Client: The target is a DUF507 family protein from unclassified Deltaproteobacteria: MKLYSSKIKPIAQEMTRALINQEAIEVDDGKAAEVELDIESTLKEYLRFDREINDEARALVEKRGLDYSAFGRTKRDLAKRENFGIGEDALAWIMDQLIELLLYTPHVEEVYFEDNKLRLVIRPILRKHMEVDEDLDEEVRKRIKNLSEGSTSWDIKYEQVMKDMKRRKGLED

The starting minibinder is: MSLKEERREKKELLIARLREEGYDISSKSKNGATYDDYPSLSFLAFAFGFNSDEKFKEIKKEIFS

Modelled complex:
Amino acid sequence: MKLYSSKIKPIAQEMTRALINQEAIEVDDGKAAEVELDIESTLKEYLRFDREINDEARALVEKRGLDYSAFGRTKRDLAKRENFGIGEDALAWIMDQLIELLLYTPHVEEVYFEDNKLRLVIRPILRKHMEVDEDLDEEVRKRIKNLSEGSTSWDIKYEQVMKDMKRRKGLED
Amino acid sequence: MSLKEERREKKELLIARLREEGYDISSKSKNGATYDDYPSLSFLAFAFGFNSDEKFKEIKKEIFS
């Protein structure tokens, strides 16, 4: 799962609406837009930290003289050490930050749902917008099904088509 | 006590305890923000560089458990 910058505003809008409509939170008149901005800022901060971990992993791979193929493992090890959720852990990590935001921000007057109930509202919204790569994988496979999976030609074409598709959909972070 | 009030009190207790233990949380972060500007404790710990600190994790667990 991955958070794309283009999904930040849709997530914030949908989440604020859902939390208010389900009466999970109380927000005074005119403050809903401030709550949306709070959620946007939290998601943007996650992307900034993700970028910092990426840069750290690249530097460590270079410093140790490792091949770039070690980047993914190096990033996962750094993220685990720094208690930062990526990949499969990203959704839960972001959700915990959003729960803390709702309890802390002055723009939310009251929180009526306990943490577990807040997760029931937040999780499906995050999951919907963060499953983009899984949906694209299926579409790419349909477009290149005439090649034998597992071949070098297939791997090259897969990466090319995936990159082109992300570019066309504005998913270039 | 409301959920918001309880959580705010726990955050203030954590901040006070970190100061007592000698953590440097008095300065601004790289982008000029203070610890009060971070809505989440995980972001706060990451911004000030002690998110991997075992002592910080123990103090946080003690207060928020």

Consultant: All structures and binding outcomes here are computed predictions, not measurements.

Client: The binder starts without a reliable pose, so its loop residues Lys30 and Pro39 have no known partners. Is p.Lys30Leu with p.Pro39Tyr worth pursuing?

Consultant: Not for binding, which is predicted to be essentially unchanged. The pose remains uncertain, and the starting design stays the reference.

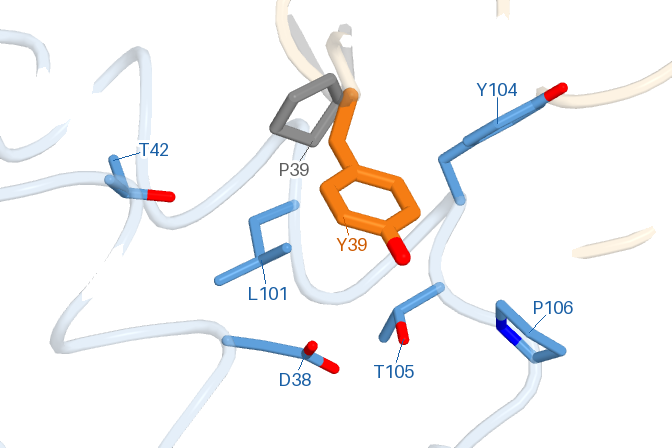
Binder p.Pro39Tyr near target Thr42, Leu101 and Tyr104, with the old side chain gray, the new orange and target residues blue. These views use one predicted model apiece and draw its polar contacts as dashes; only those that persist from model to model count as bonds in the text.

Client: Arg8, in the binder's first helix, also lacks known partners. Does binding rise after p.Arg8Asp?

Consultant: No, it falls in the prediction. With no trustworthy pose, contacts cannot explain why.

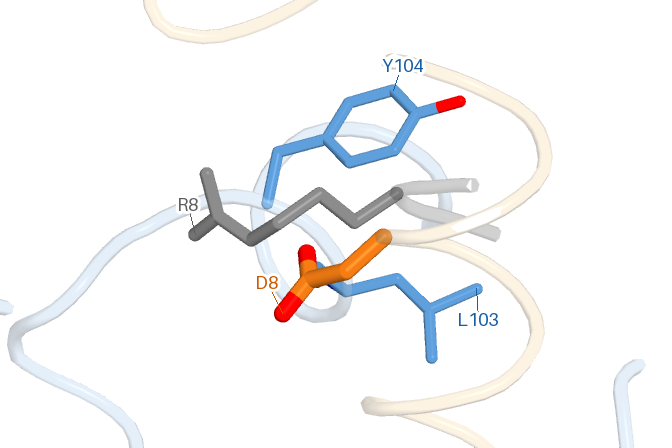
Binder p.Arg8Asp near target Leu103 and Tyr104.

Client: Next are p.Arg7Tyr in the first helix and p.Phe43Met in the second, again without established contacts. Is this variant worse than the reference?

Consultant: No, it is predicted to be far better, and becomes the reference. A convincing pose appears: Tyr7 lies against target Glu100, Leu103 and Tyr104, while Met43 nestles among target Thr42, Glu45, Tyr46, Phe49, Trp93 and Gln97. Flexible, nonpolar methionine plausibly suits that aromatic-rich site, but neither substitution can be credited alone.

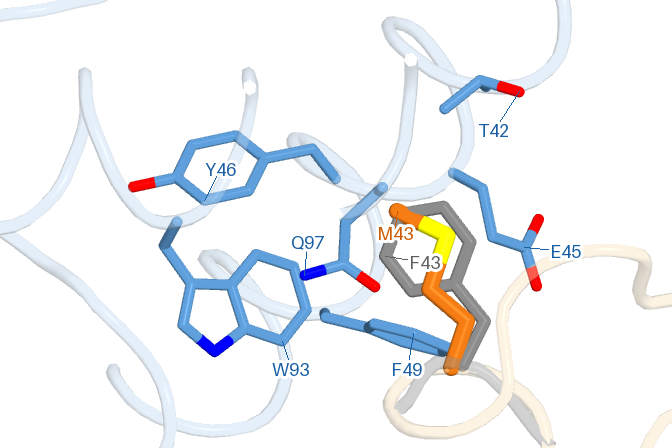
Binder p.Phe43Met with target Thr42, Tyr46, Phe49 and Trp93.

Client: Binder Ser2 grazes target Glu110, and Met43 occupies that site. Briefly: p.Ser2Phe with p.Met43Trp, and binding?

Consultant: The pair greatly impairs modelled binding, and the pose becomes unreliable. Tryptophan may be too bulky there, though Phe2 could also be responsible.

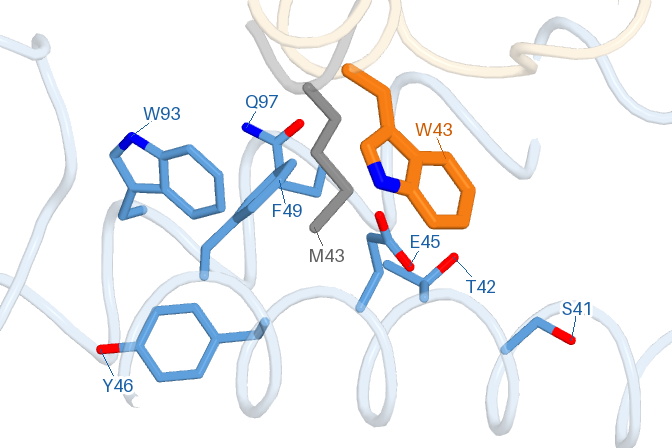
Binder p.Met43Trp with target Tyr46, Phe49 and Trp93.

Client: Leu3, in the binder's first helix, rests on target Val111. Is p.Leu3Asn worth pursuing?

Consultant: Not for predicted binding, which hardly moves. Asn3 only brushes target Leu103, Glu110, Val111 and Phe113, and binder Asn51 loses a backbone hydrogen bond to target Asn83. Leucine's packing seems dispensable.

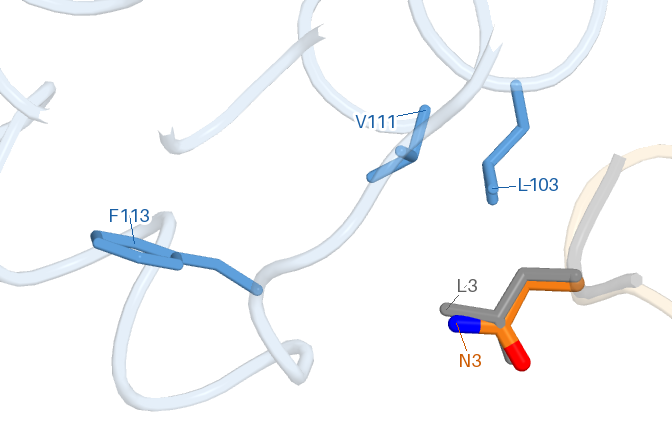
Binder p.Leu3Asn with target Leu103, Val111 and Phe113.

Client: Neighboring Lys4 hydrogen-bonds to the target backbone at Leu102, Leu103, Thr105 and Val108. Does binding rise after p.Lys4Arg?

Consultant: No, computed binding stays about flat. Arginine keeps those bonds, although packing on target Glu109 and some contacts elsewhere disappear. Either long, positive side chain seems to suit the backbone oxygens at this target helix's end. The reference keeps lysine.

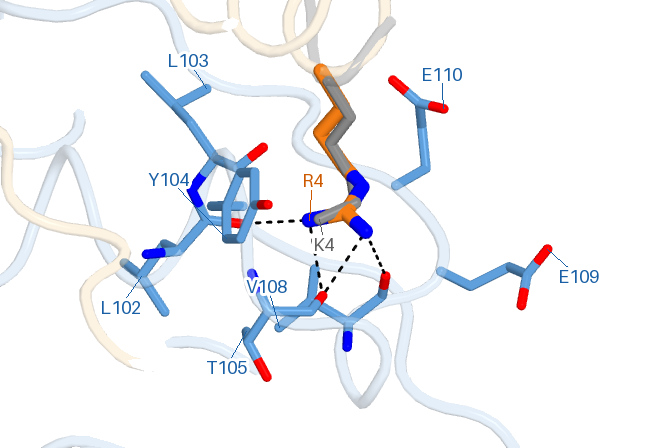
Binder p.Lys4Arg with target Leu102, Leu103, Thr105 and Val108.

Client: Ser42, in the binder's second helix, touches target Trp93. Is p.Ser42Asp worse than the reference?

Consultant: No, it is predicted to bind better and is carried forward. Asp42 still touches Trp93. Elsewhere, binder Lys30 gains a salt bridge with target Glu52, while binder Asn51 loses its bond to target Asn83. The benefit may be indirect, since aspartate often stabilizes a helix's start.

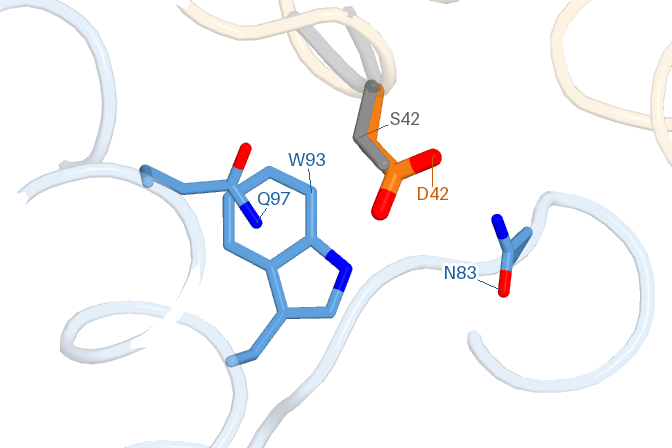
Binder p.Ser42Asp with target Asn83, Trp93 and Gln97.

Client: Binder loop residue Tyr38 leans on target Glu45, and Asp42 on Trp93. What do p.Tyr38Arg and p.Asp42His together do to binding?

Consultant: They sharply impair it in the prediction. Arg38 finds no lasting partner, and His42 shifts to target Gln97 and hydrogen-bonds to Glu100. Binder Lys30, Asp36 and Pro39 lose contacts with target Glu52, Tyr104 and Leu101, respectively. The loop is probably disturbed, by either substitution or both.

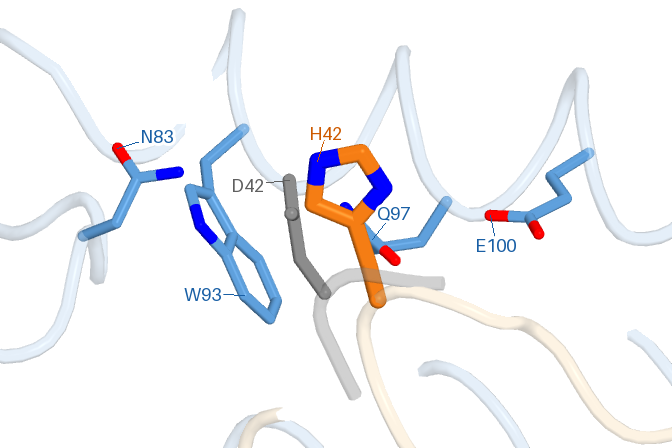
Binder p.Asp42His with target Trp93, Gln97 and Glu100.

Client: Phe46, in the binder's second helix, sits against target Phe49, Ile53 and Phe84; loop residue Ser52 skims target Arg81 and Glu82. Is p.Phe46Lys with p.Ser52Leu worth pursuing?

Consultant: No, it is expected to bind worse. Lys46 forms a salt bridge with Glu82 but loses Ile53, and Leu52 settles against Glu82. A charge may be a poor exchange for a ring on this hydrophobic patch, though leucine's part is unresolved.

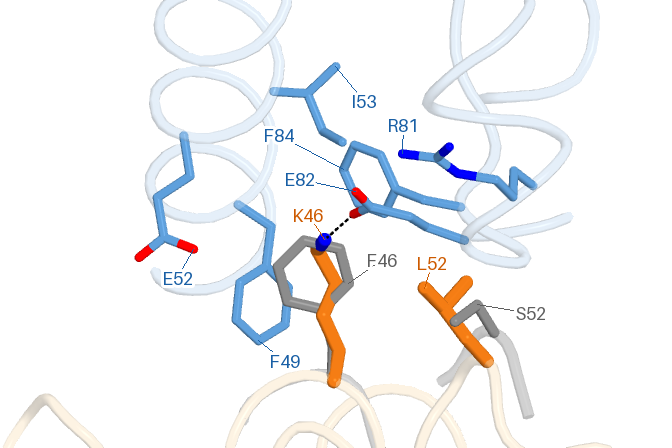
Binder p.Phe46Lys and p.Ser52Leu with target Phe49, Ile53, Glu82 and Phe84.

Client: Binder Lys4 has its bonds to the target backbone, and loop residue Asn51 bonds to the backbone of target Glu82. Does binding rise after p.Lys4Tyr with p.Asn51Gln?

Consultant: No, predicted binding falls steeply, leaving no dependable pose. Tyrosine probably cannot reproduce lysine's hydrogen bonds, but the longer Gln51 may contribute too.

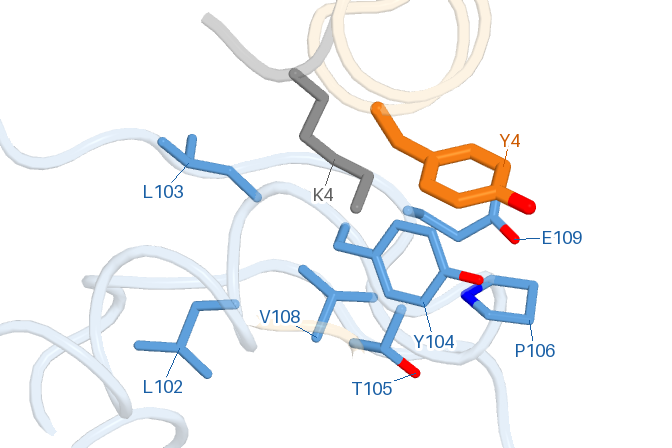
Binder p.Lys4Tyr with target Leu102, Leu103, Thr105 and Val108.

Client: Leu41, in the binder's second helix, contacts target Glu100 through packing and a backbone hydrogen bond. Is p.Leu41Ser worse than the reference?

Consultant: No, it is about equivalent in the model, so the reference stands. Ser41 keeps the bond, which needs no particular side chain, and binder Ser40 now packs on Glu100. That may offset the lost leucine packing and a lost bond between binder Asp36 and target Tyr104.

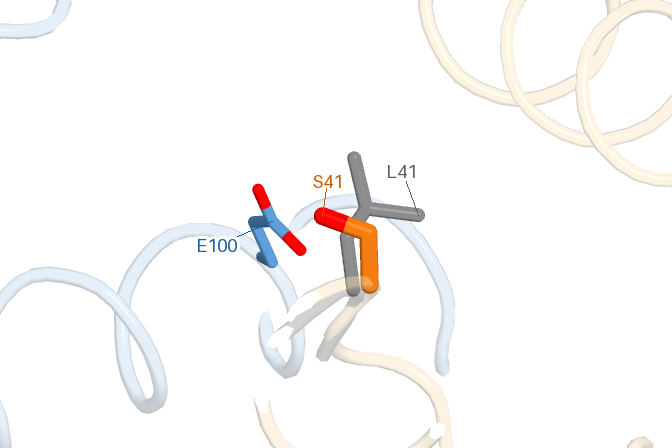
Binder p.Leu41Ser with target Glu100.

Client: Ala47, in the same helix, makes only glancing contact with target Phe49. Briefly: p.Ala47Gly and binding?

Consultant: It greatly improves predicted binding, giving a new reference. Gly47 itself still just grazes Phe49. Binder Leu3, Asp36 and Pro39 gain packing on target Glu114, Tyr104 and Thr42, respectively, while Pro39 leaves Tyr104 and Asp42 leaves target Trp93. Removing the methyl may let the binder reseat, though contacts alone do not explain so large a gain.

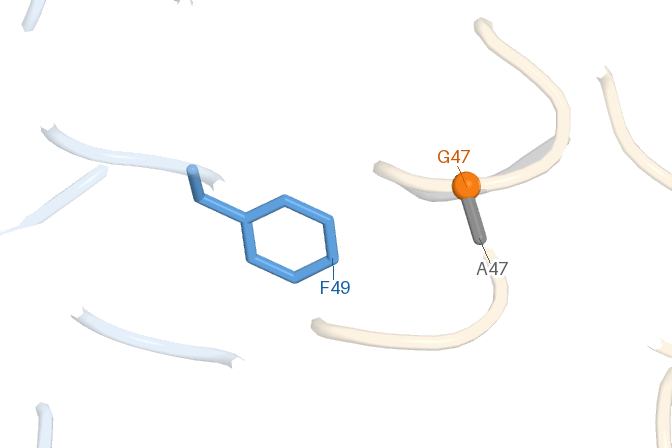
Binder p.Ala47Gly with target Phe49.

Client: In the binder's loop, Asp36 hydrogen-bonds to target Tyr104, and Ser40 to target Gln97. Is p.Asp36Tyr with p.Ser40Tyr worth pursuing?

Consultant: No, it is predicted to bind far worse. Tyr36 holds Tyr104 only through its backbone, and Tyr40 lies on target Thr42, Gln97 and Glu100 without serine's bond. Binder Tyr7 also loses its bond to Glu100. One or both rings may crowd a loop suited to small polar residues.

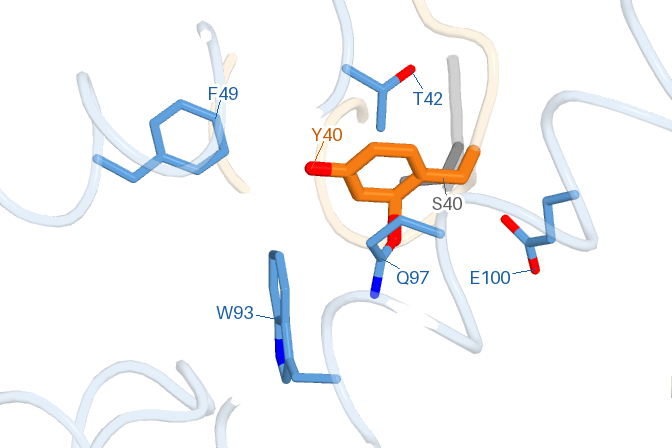
Binder p.Ser40Tyr with target Thr42, Gln97 and Glu100.

Client: Binder Met43 still sits among target Tyr46, Phe49, Trp93 and their neighbors. Does binding rise after p.Met43Asp?

Consultant: No, it drops heavily in the prediction. Asp43 makes no stable contact, and binder Asp36 releases target Tyr104. This lone substitution shows that position 43 matters, presumably because a short, charged side chain cannot fill a largely nonpolar site beside target Glu45.

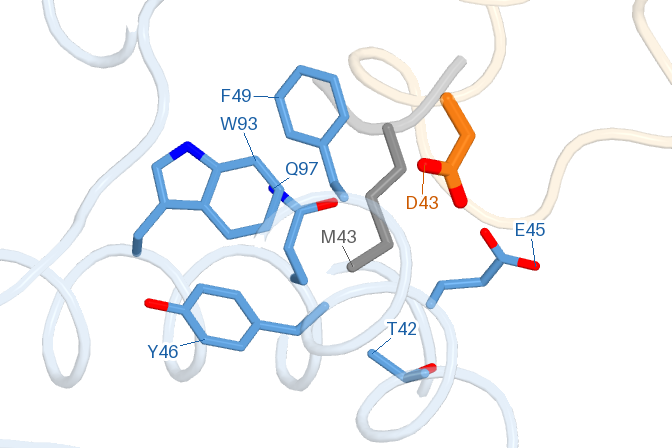
Binder p.Met43Asp with target Glu45, Tyr46, Phe49 and Trp93.

Client: Binder Phe46 covers target Phe49, Ile53 and Phe84. Is p.Phe46Trp worse than the reference?

Consultant: No, modelled binding is roughly equivalent. Trp46 keeps those partners, reaches target Glu82 and hydrogen-bonds to target Glu52. Either ring apparently covers the patch adequately, and phenylalanine stays.

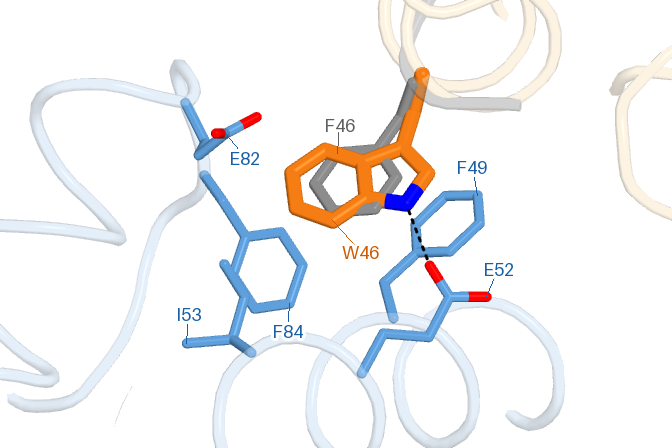
Binder p.Phe46Trp with target Phe49, Glu52, Ile53 and Phe84.

Client: Binder Leu3 touches target Val111 and Glu114; Ser40 bonds to target Gln97 and touches Glu100. How do p.Leu3Glu and p.Ser40Asn together affect binding?

Consultant: They impair it, as predicted here. Glu3 barely reaches target Leu103 and Phe113, Asn40 bonds to Gln97's backbone but leaves Glu100, and binder Tyr7 loses its bond to Glu100. New hydrogen bonds elsewhere do not compensate. Repulsion between Glu3 and nearby target glutamates is plausible, but the substitutions cannot be separated.

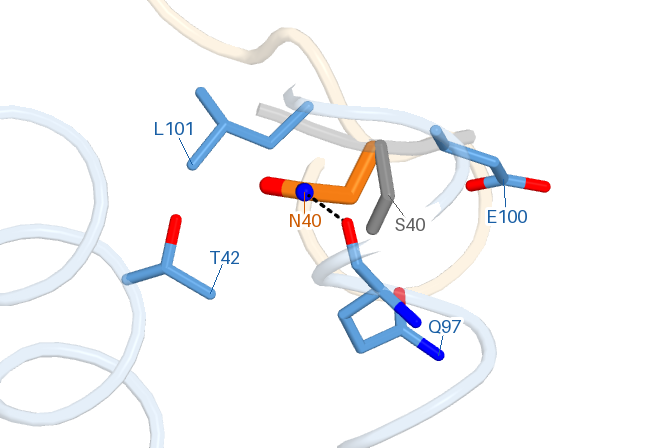
Binder p.Ser40Asn with target Gln97 and Glu100.

Client: Which design is best overall?

Consultant: The one carrying p.Arg7Tyr, p.Ser42Asp, p.Phe43Met and p.Ala47Gly, predicted to bind far better than the start, with a confidently modelled interface: MSLKEEYREKKELLIARLREEGYDISSKSKNGATYDDYPSLDMLAFGFGFNSDEKFKEIKKEIFS

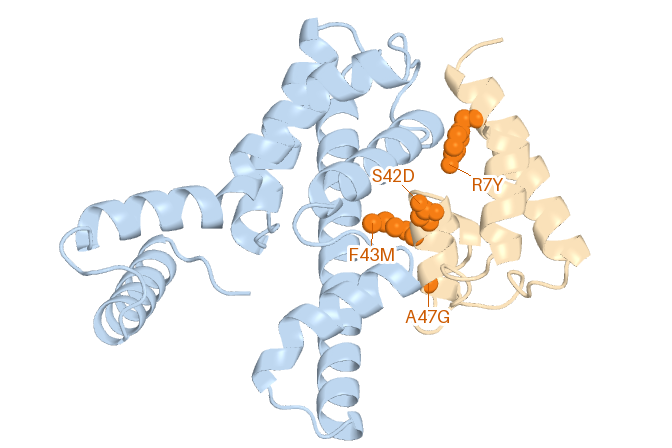
The final complex, with the target pale blue, the binder pale orange and side chains differing from the start as orange spheres.

Client: What does this target want from a binder?

Consultant: The predictions favor methionine at binder position 43, against target Tyr46, Phe49 and Trp93, and an aromatic ring at 46, over target Phe49, Ile53 and Phe84. They also favor glycine at 47 and aspartate at 42, probably for indirect reasons.

In the first helix, they favor lysine or arginine at 4 for the target's backbone oxygens, and tyrosine at 7, introduced alongside Met43, against target Glu100, Leu103 and Tyr104. Small polar loop residues, Asp36, Ser40 and Asn51, supply hydrogen bonds to target Tyr104, Gln97 and Glu82, respectively. Positions 3 and 41 tolerate small, neutral polar replacements.

Avoid aspartate at 43. Evidence from paired substitutions also cautions against tryptophan at 43, histidine at 42, lysine at 46, glutamate at 3, and tyrosine at 4, 36 or 40.